Sequence edits in a minibinder against Cas4

The target was the CRISPR-associated exonuclease Cas4 from Ferroplasmaceae.

Target sequence: MKDFIWRLRMNYDIKSIKGTDINYYFICKRRAWMSIHTFYIIDKNQFIEHGNFLNNRNRKYGYHGIRIGHNEIDNLEIDTQGNYIVHEFKRGRKALEGDIFQVLHYIELLENEGFKVRYGVLHLLGANKIKIVEKTPELLSKLEKAYENINNLRNDKMPEPVKNYYCSHGCSYAFFCWG

Starting sequence of the 74-residue minibinder: QQDLVDELYIARDKLTDAKQAENLLDVVDVYRKYYRRQKKKNPKKFSKSDAKILKQLEDLYKSIQKKKKEFEAQ

All structures and outcomes described here were predicted by computation, and none was measured in an experiment.

The first variant combined p.Leu4Phe, p.Val27Ile and p.Tyr31Phe, and predicted binding was improved over the starting design. In the binder's second helix, Val27 had rested against target Trp33 and Met34. Isoleucine, larger by one carbon, kept both and also reached target His37, Thr38 and Met158. Binder Phe31 retained the tyrosine's contacts with target Tyr173 and Phe176 but not Met34, while Phe4, in the first helix, met target Phe176 as leucine had. Elsewhere, binder Val30 and Tyr35 gained contact with target Phe176, and binder Lys14 with target Tyr40, although binder Asp26 left target Trp33 and binder Arg37 lost its hydrogen bond to the Phe176 backbone. Fuller coverage of a largely nonpolar surface may explain the gain, but no single edit could be credited. This variant became the reference, the best design so far, on which further edits were made and judged.

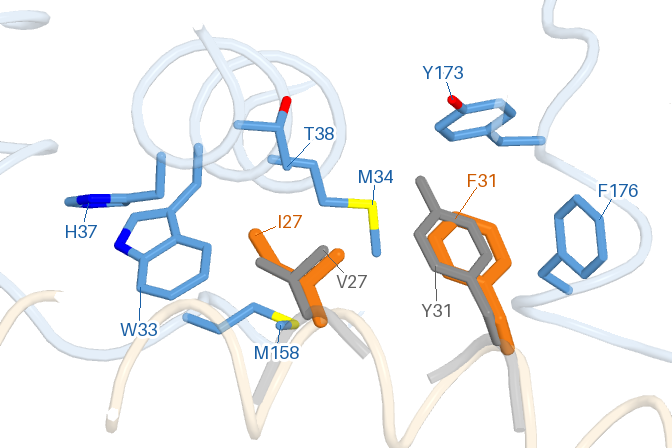
Edits p.Val27Ile and p.Tyr31Phe among target Trp33, Met34, His37, Thr38, Met158, Tyr173 and Phe176, with old side chains in gray, new ones in orange and target residues in blue. Dashes in these pictures mark polar contacts in a single prediction; the text counts only contacts that most of the models share.

With p.Tyr9Ser, in the first helix, predicted binding was essentially unchanged. Neither side chain made lasting contact with the target, which probably explains why a large aromatic ring could be removed so cheaply. Binder Lys14 parted from target Tyr40 without evident cost. The edit was not kept.

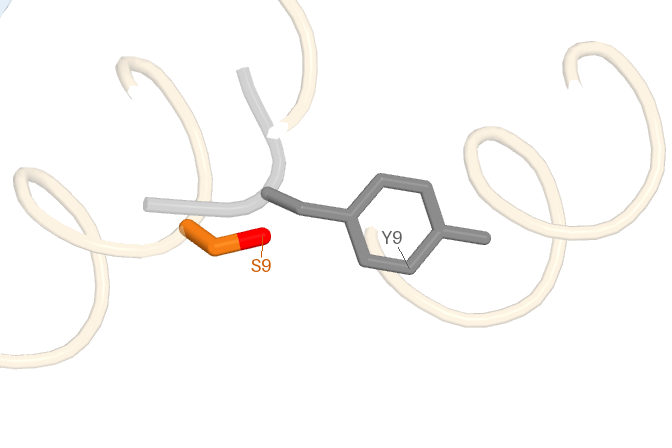
The site of p.Tyr9Ser, with no target residue near enough to be drawn.

The edit p.Ile27Trp was predicted to weaken binding. Tryptophan still lay against target Trp33 and Met34, reached Phe39 and Tyr173, and formed a hydrogen bond to the His37 backbone, but it gave up Thr38 and Met158. The binder also shifted on the target. Although new contacts formed, including a hydrogen bond from binder Lys19 to the backbone of target Asn155, binder Phe4, Ala11 and Lys14 separated from target Phe176, Thr38 and Tyr40, respectively. The indole ring was probably too bulky to fit without displacing the first helix, and the reference kept Ile27.

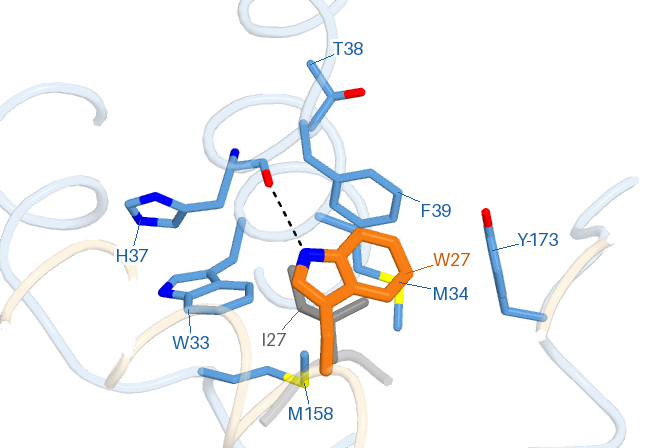
The edit p.Ile27Trp with target Trp33, Met34, His37, Thr38, Phe39, Met158 and Tyr173.

Further along the second helix, p.Lys41Asn was computed to be about neutral. Lysine had only grazed Gly179, the last residue of the target, and asparagine had no persistent partner, so there was apparently little to lose. The contact between binder Lys14 and target Tyr40 again disappeared. The reference stayed as it was.

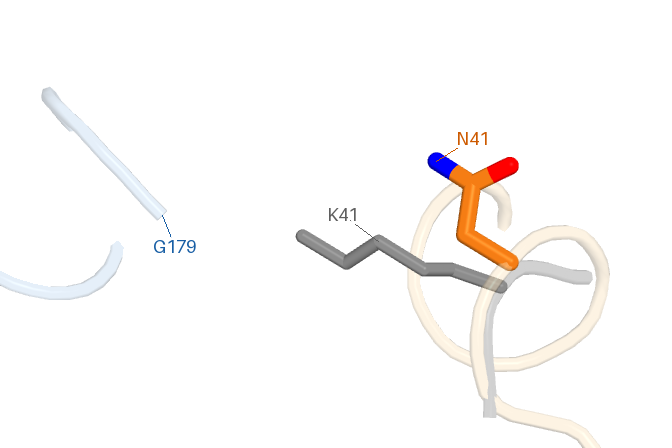
The edit p.Lys41Asn near target Gly179.

A variant carrying p.Ile10Lys, p.Phe31Tyr and p.Tyr34Phe was predicted to bind much more weakly. Binder position 10 had no stable contact before or after. The restored Tyr31 added target Met34 to Tyr173 and Phe176, and binder Phe34 lay against target Phe175, Phe176 and Gly179 just as tyrosine had. Binder Val30 lost target Met34, but these modest changes did not account for so large a decline. The new charge and the hydroxyl groups added and removed were all possible causes, and all three edits were discarded.

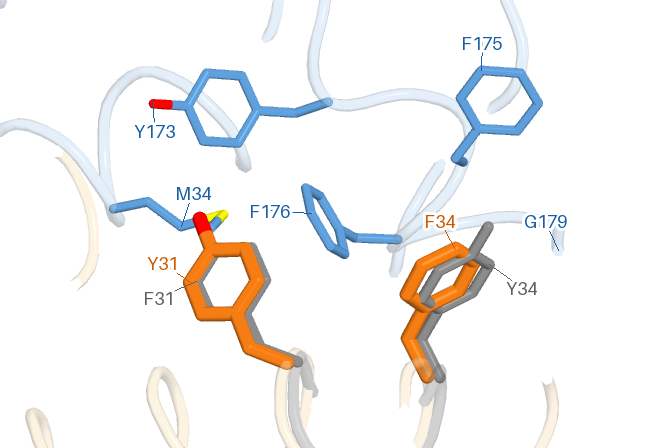
Edits p.Tyr34Phe and p.Phe31Tyr with target Met34, Tyr173, Phe175, Phe176 and Gly179.

Reversing a charge in the first helix with p.Glu7Arg left predicted binding about the same. Glutamate and arginine each merely brushed target Thr38, which suggested that the sign of the charge mattered little in this reference. Glu7 was retained.

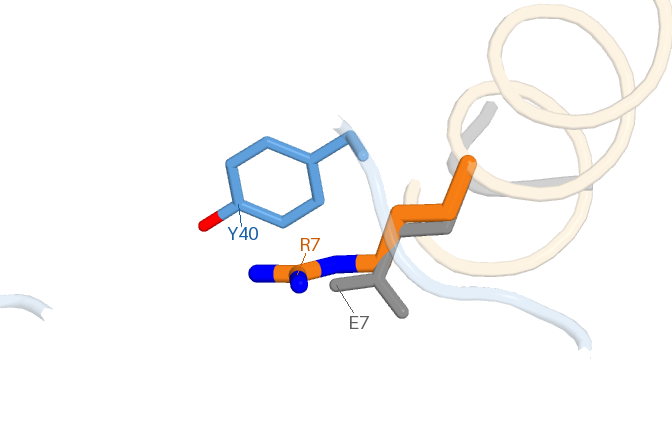
The edit p.Glu7Arg beside target Tyr40.

The edit p.Lys14Arg had no appreciable effect on predicted binding. Lysine had leaned against target Tyr40, whereas arginine formed a salt bridge with target Asp43. One interaction may simply have offset the other, and salt bridges near solvent often add little because both charges are already well hydrated. The edit was not carried forward.

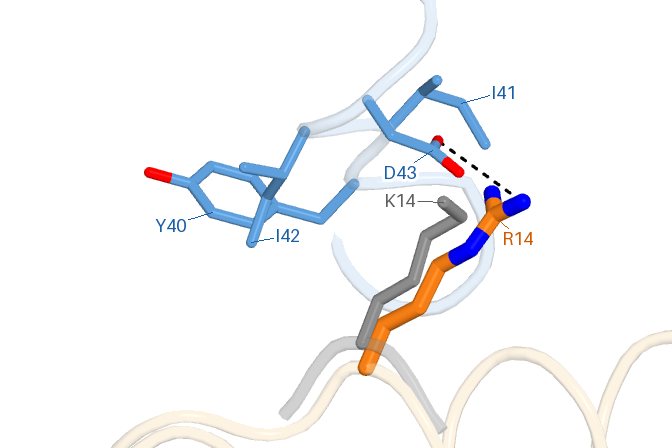
The edit p.Lys14Arg with target Tyr40, Ile41, Ile42 and Asp43.

In the second helix, p.Tyr35Val was computed to be unfavorable. Tyrosine had reached target Phe176, but the shorter valine made no sustained contact. Binder Val30 also lost target Met34 and Phe176, while binder Phe4 gained target Tyr173. Removing the ring probably loosened the nonpolar cluster around Phe176, and valine's low preference for helices may have added to the cost. Tyr35 remained in the reference.

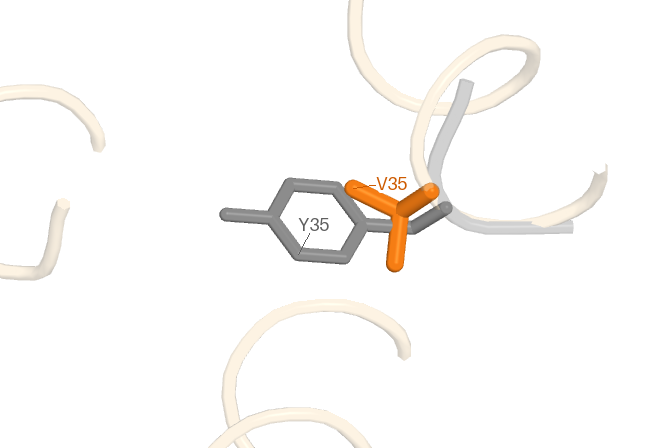
The edit p.Tyr35Val, with the old binder superimposed on the new pose and no target residue close enough to be drawn.

Predicted binding was effectively unchanged by p.Lys41Pro. The faint contact of lysine with target Gly179 vanished, as it had with asparagine. Proline usually disrupts helices, so its tolerance suggested that the interface depended little on regular helical geometry at this point. The reference kept lysine.

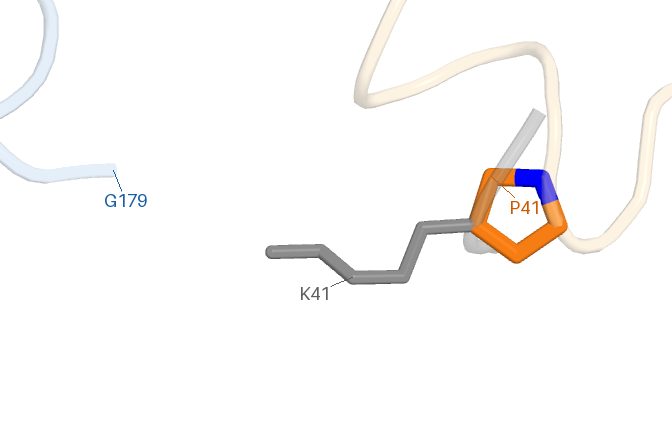
The edit p.Lys41Pro near target Gly179.

When p.Leu8Ala, p.Asp26Glu and p.Ile27Met were made together, predicted binding was greatly reduced. In the reference, binder Leu8 had touched target Thr38, binder Asp26 had skimmed target Met158, and binder Ile27 had sat among target Trp33, Met34, His37, Thr38 and Met158. The variant could not be placed reliably on the target, so its contacts could not be interpreted. Disturbed packing at positions 8 and 27 was a plausible cause, but the edits could not be separated, and none was kept.

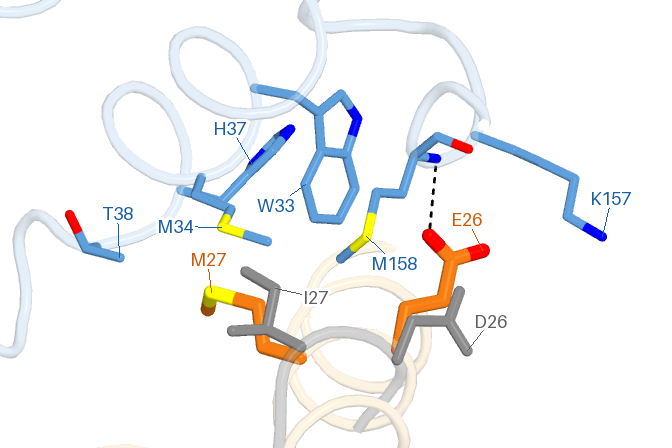
Edits p.Ile27Met and p.Asp26Glu with target Trp33, Met34, His37, Thr38, Lys157 and Met158.

The combination of p.Glu7Asp, p.Leu8Ala and p.Val30Ile was predicted to weaken binding. Binder Asp7 made only glancing contact with target Thr38 and Phe39, and Ala8 no longer reached Thr38 as leucine had. Binder Ile30 kept valine's contacts with target Met158 and Phe176 but lost Met34, and binder Phe4 came away from Phe176. Thinner nonpolar packing along both helices could explain the result, without identifying one edit as responsible. The variant was set aside.

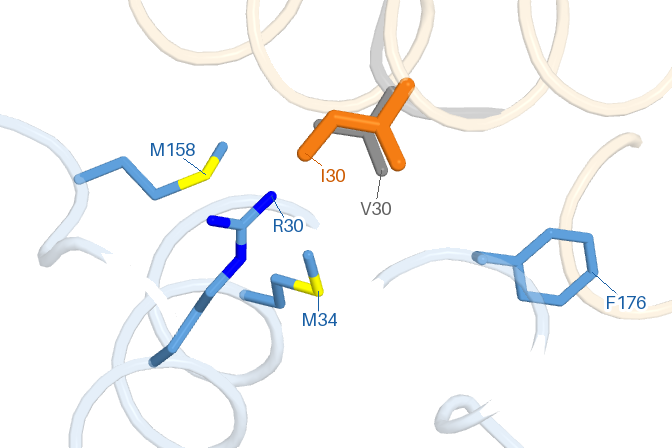
The edit p.Val30Ile with target Arg30, Met34, Met158 and Phe176.

The variant with p.Lys14Asn was predicted to bind more tightly. Where lysine had touched only target Tyr40, asparagine lay along Phe39, Tyr40 and Ile41 of the same loop, and binder Phe31 gained contact with target Met34. A short, neutral amide may have suited these aromatic and aliphatic residues better than the long, charged side chain of either lysine or arginine. This variant became the reference.

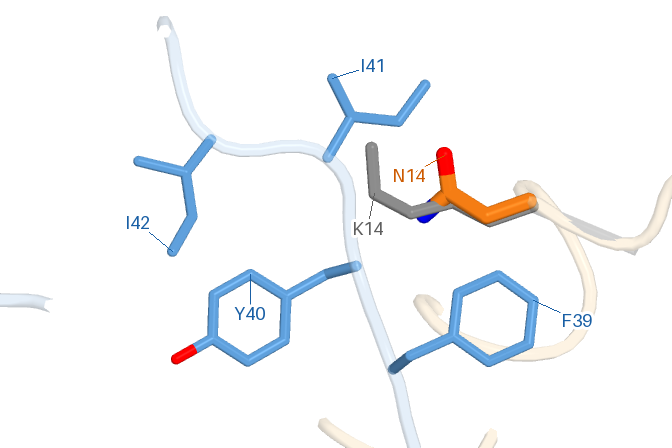
The edit p.Lys14Asn beside target Phe39, Tyr40, Ile41 and Ile42.

Made alone on the new reference, p.Ile27Met was computed to be strongly unfavorable. Isoleucine here contacted target Trp33, Met34, His37 and Met158, and methionine kept the first three but exchanged Met158 for Thr38. That exchange hardly explained the size of the loss. A compact, branched side chain may have fitted better than flexible methionine, which loses more freedom on burial, or bulky tryptophan. The result also suggested that this edit had contributed to the decline seen alongside p.Leu8Ala and p.Asp26Glu. Ile27 was retained.

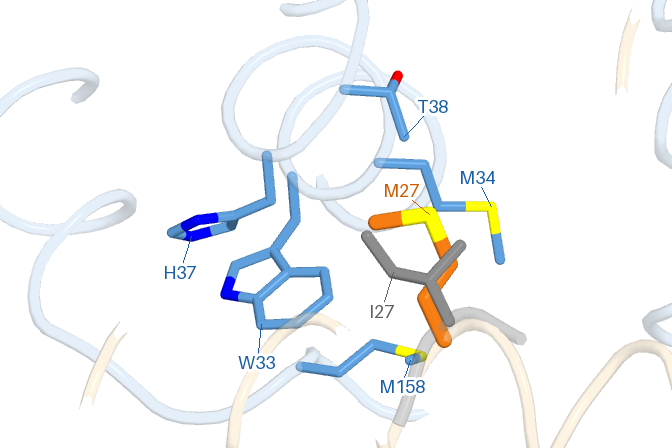
The edit p.Ile27Met among target Trp33, Met34, His37, Thr38 and Met158.

With p.Asn23Glu, in the second helix, predicted binding was reduced. Both side chains rested on target Trp33 and His37 and formed a hydrogen bond to His37, so the contacts offered no explanation. One possibility was the cost of partly removing a carboxylate from water, which exceeds that for a neutral amide. The reference kept Asn23.

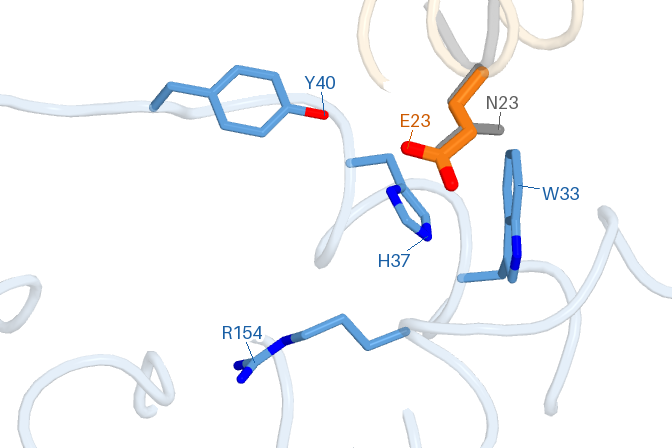
The edit p.Asn23Glu with target Trp33, His37, Tyr40 and Arg154.

The edit p.Ile10Leu, in the first helix, was predicted to strengthen binding. Isoleucine had scarcely reached target Tyr40, whereas leucine settled against it. Binder Glu7 now also lay against Tyr40 and formed a hydrogen bond to it, although binder Asn14 lost target Ile41. Because the two side chains are isomers, shape was a likelier cause than size: leucine branches further from the backbone, which may have helped it meet the ring, and it is also better suited to a helix. The edit was carried into the reference.

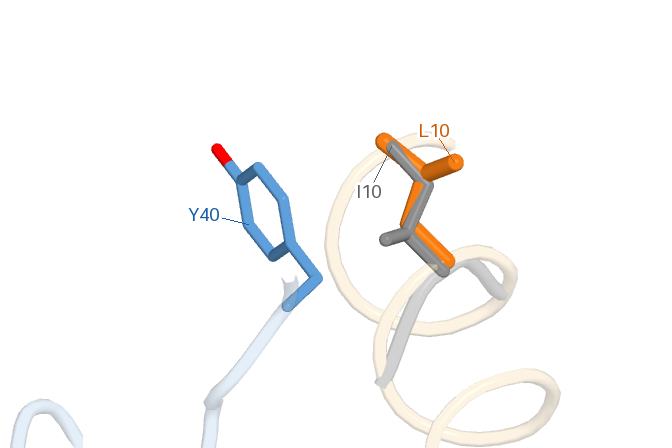
The edit p.Ile10Leu beside target Tyr40.

In the second helix, p.Gln38Thr left predicted binding practically unchanged. Glutamine had made only marginal contact with target Gly179, and threonine made none that persisted. Binder Phe4 gained target Tyr173 without evident benefit. Position 38 appeared to be peripheral, like position 41, and the edit was not adopted.

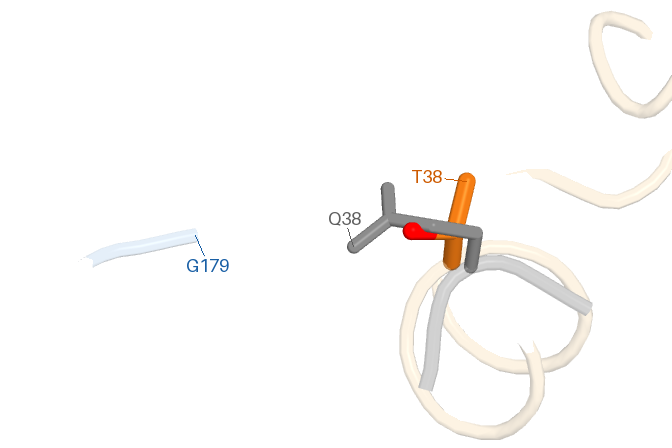
The edit p.Gln38Thr near target Gly179.

The best design overall therefore carried p.Leu4Phe, p.Ile10Leu, p.Lys14Asn, p.Val27Ile and p.Tyr31Phe. Its predicted binding was greatly improved over the starting design, and its interface was modelled with confidence.

Final sequence: QQDFVDELYLARDNLTDAKQAENLLDIVDVFRKYYRRQKKKNPKKFSKSDAKILKQLEDLYKSIQKKKKEFEAQ

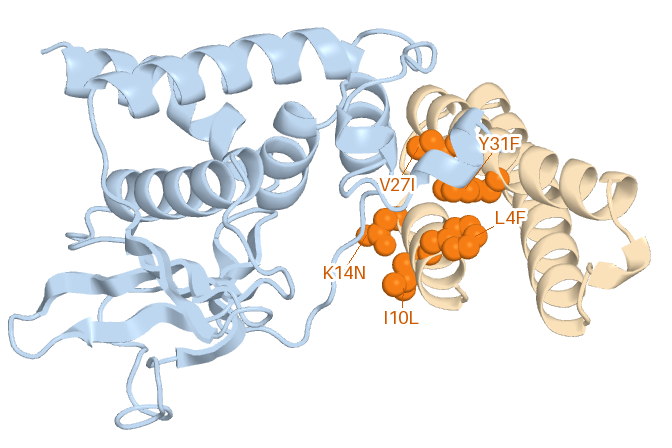
The whole final complex, with the target in pale blue, the binder in pale orange and the side chains that differ from the starting design as orange spheres.

Taken together, the predictions favored a binder whose second helix covered the target's helical surface with closely fitted nonpolar side chains. Binder position 27 did best with isoleucine against target Trp33, Met34, His37 and Met158, supported by valine at position 30 and by a neutral asparagine at position 23 that formed a hydrogen bond to His37. Aromatic residues at binder positions 4, 31, 34 and 35 gathered around target Phe176, although only Tyr35 was tested alone, and it was not among the steady contacts of the final model. Binder Arg37, which was never edited, supplied a hydrogen bond to the backbone of target Gly179. Opposite the target loop bearing Tyr40, the predictions favored leucine at binder position 10 and a short, uncharged asparagine at position 14, with Glu7 providing a hydrogen bond and the small Ala11 lying against target Thr38.

The predictions argued against methionine or tryptophan at binder position 27, glutamate at position 23 and valine in place of the ring at position 35. Alanine at position 8 and lysine at position 10 were also suspect, though each appeared only in combination with other edits. The edits at positions 9, 38 and 41 and the added salt bridge to target Asp43 offered no computed advantage. What the predictions favored instead was a close fit of uncharged side chains around target Trp33, Met34, Tyr40 and Phe176.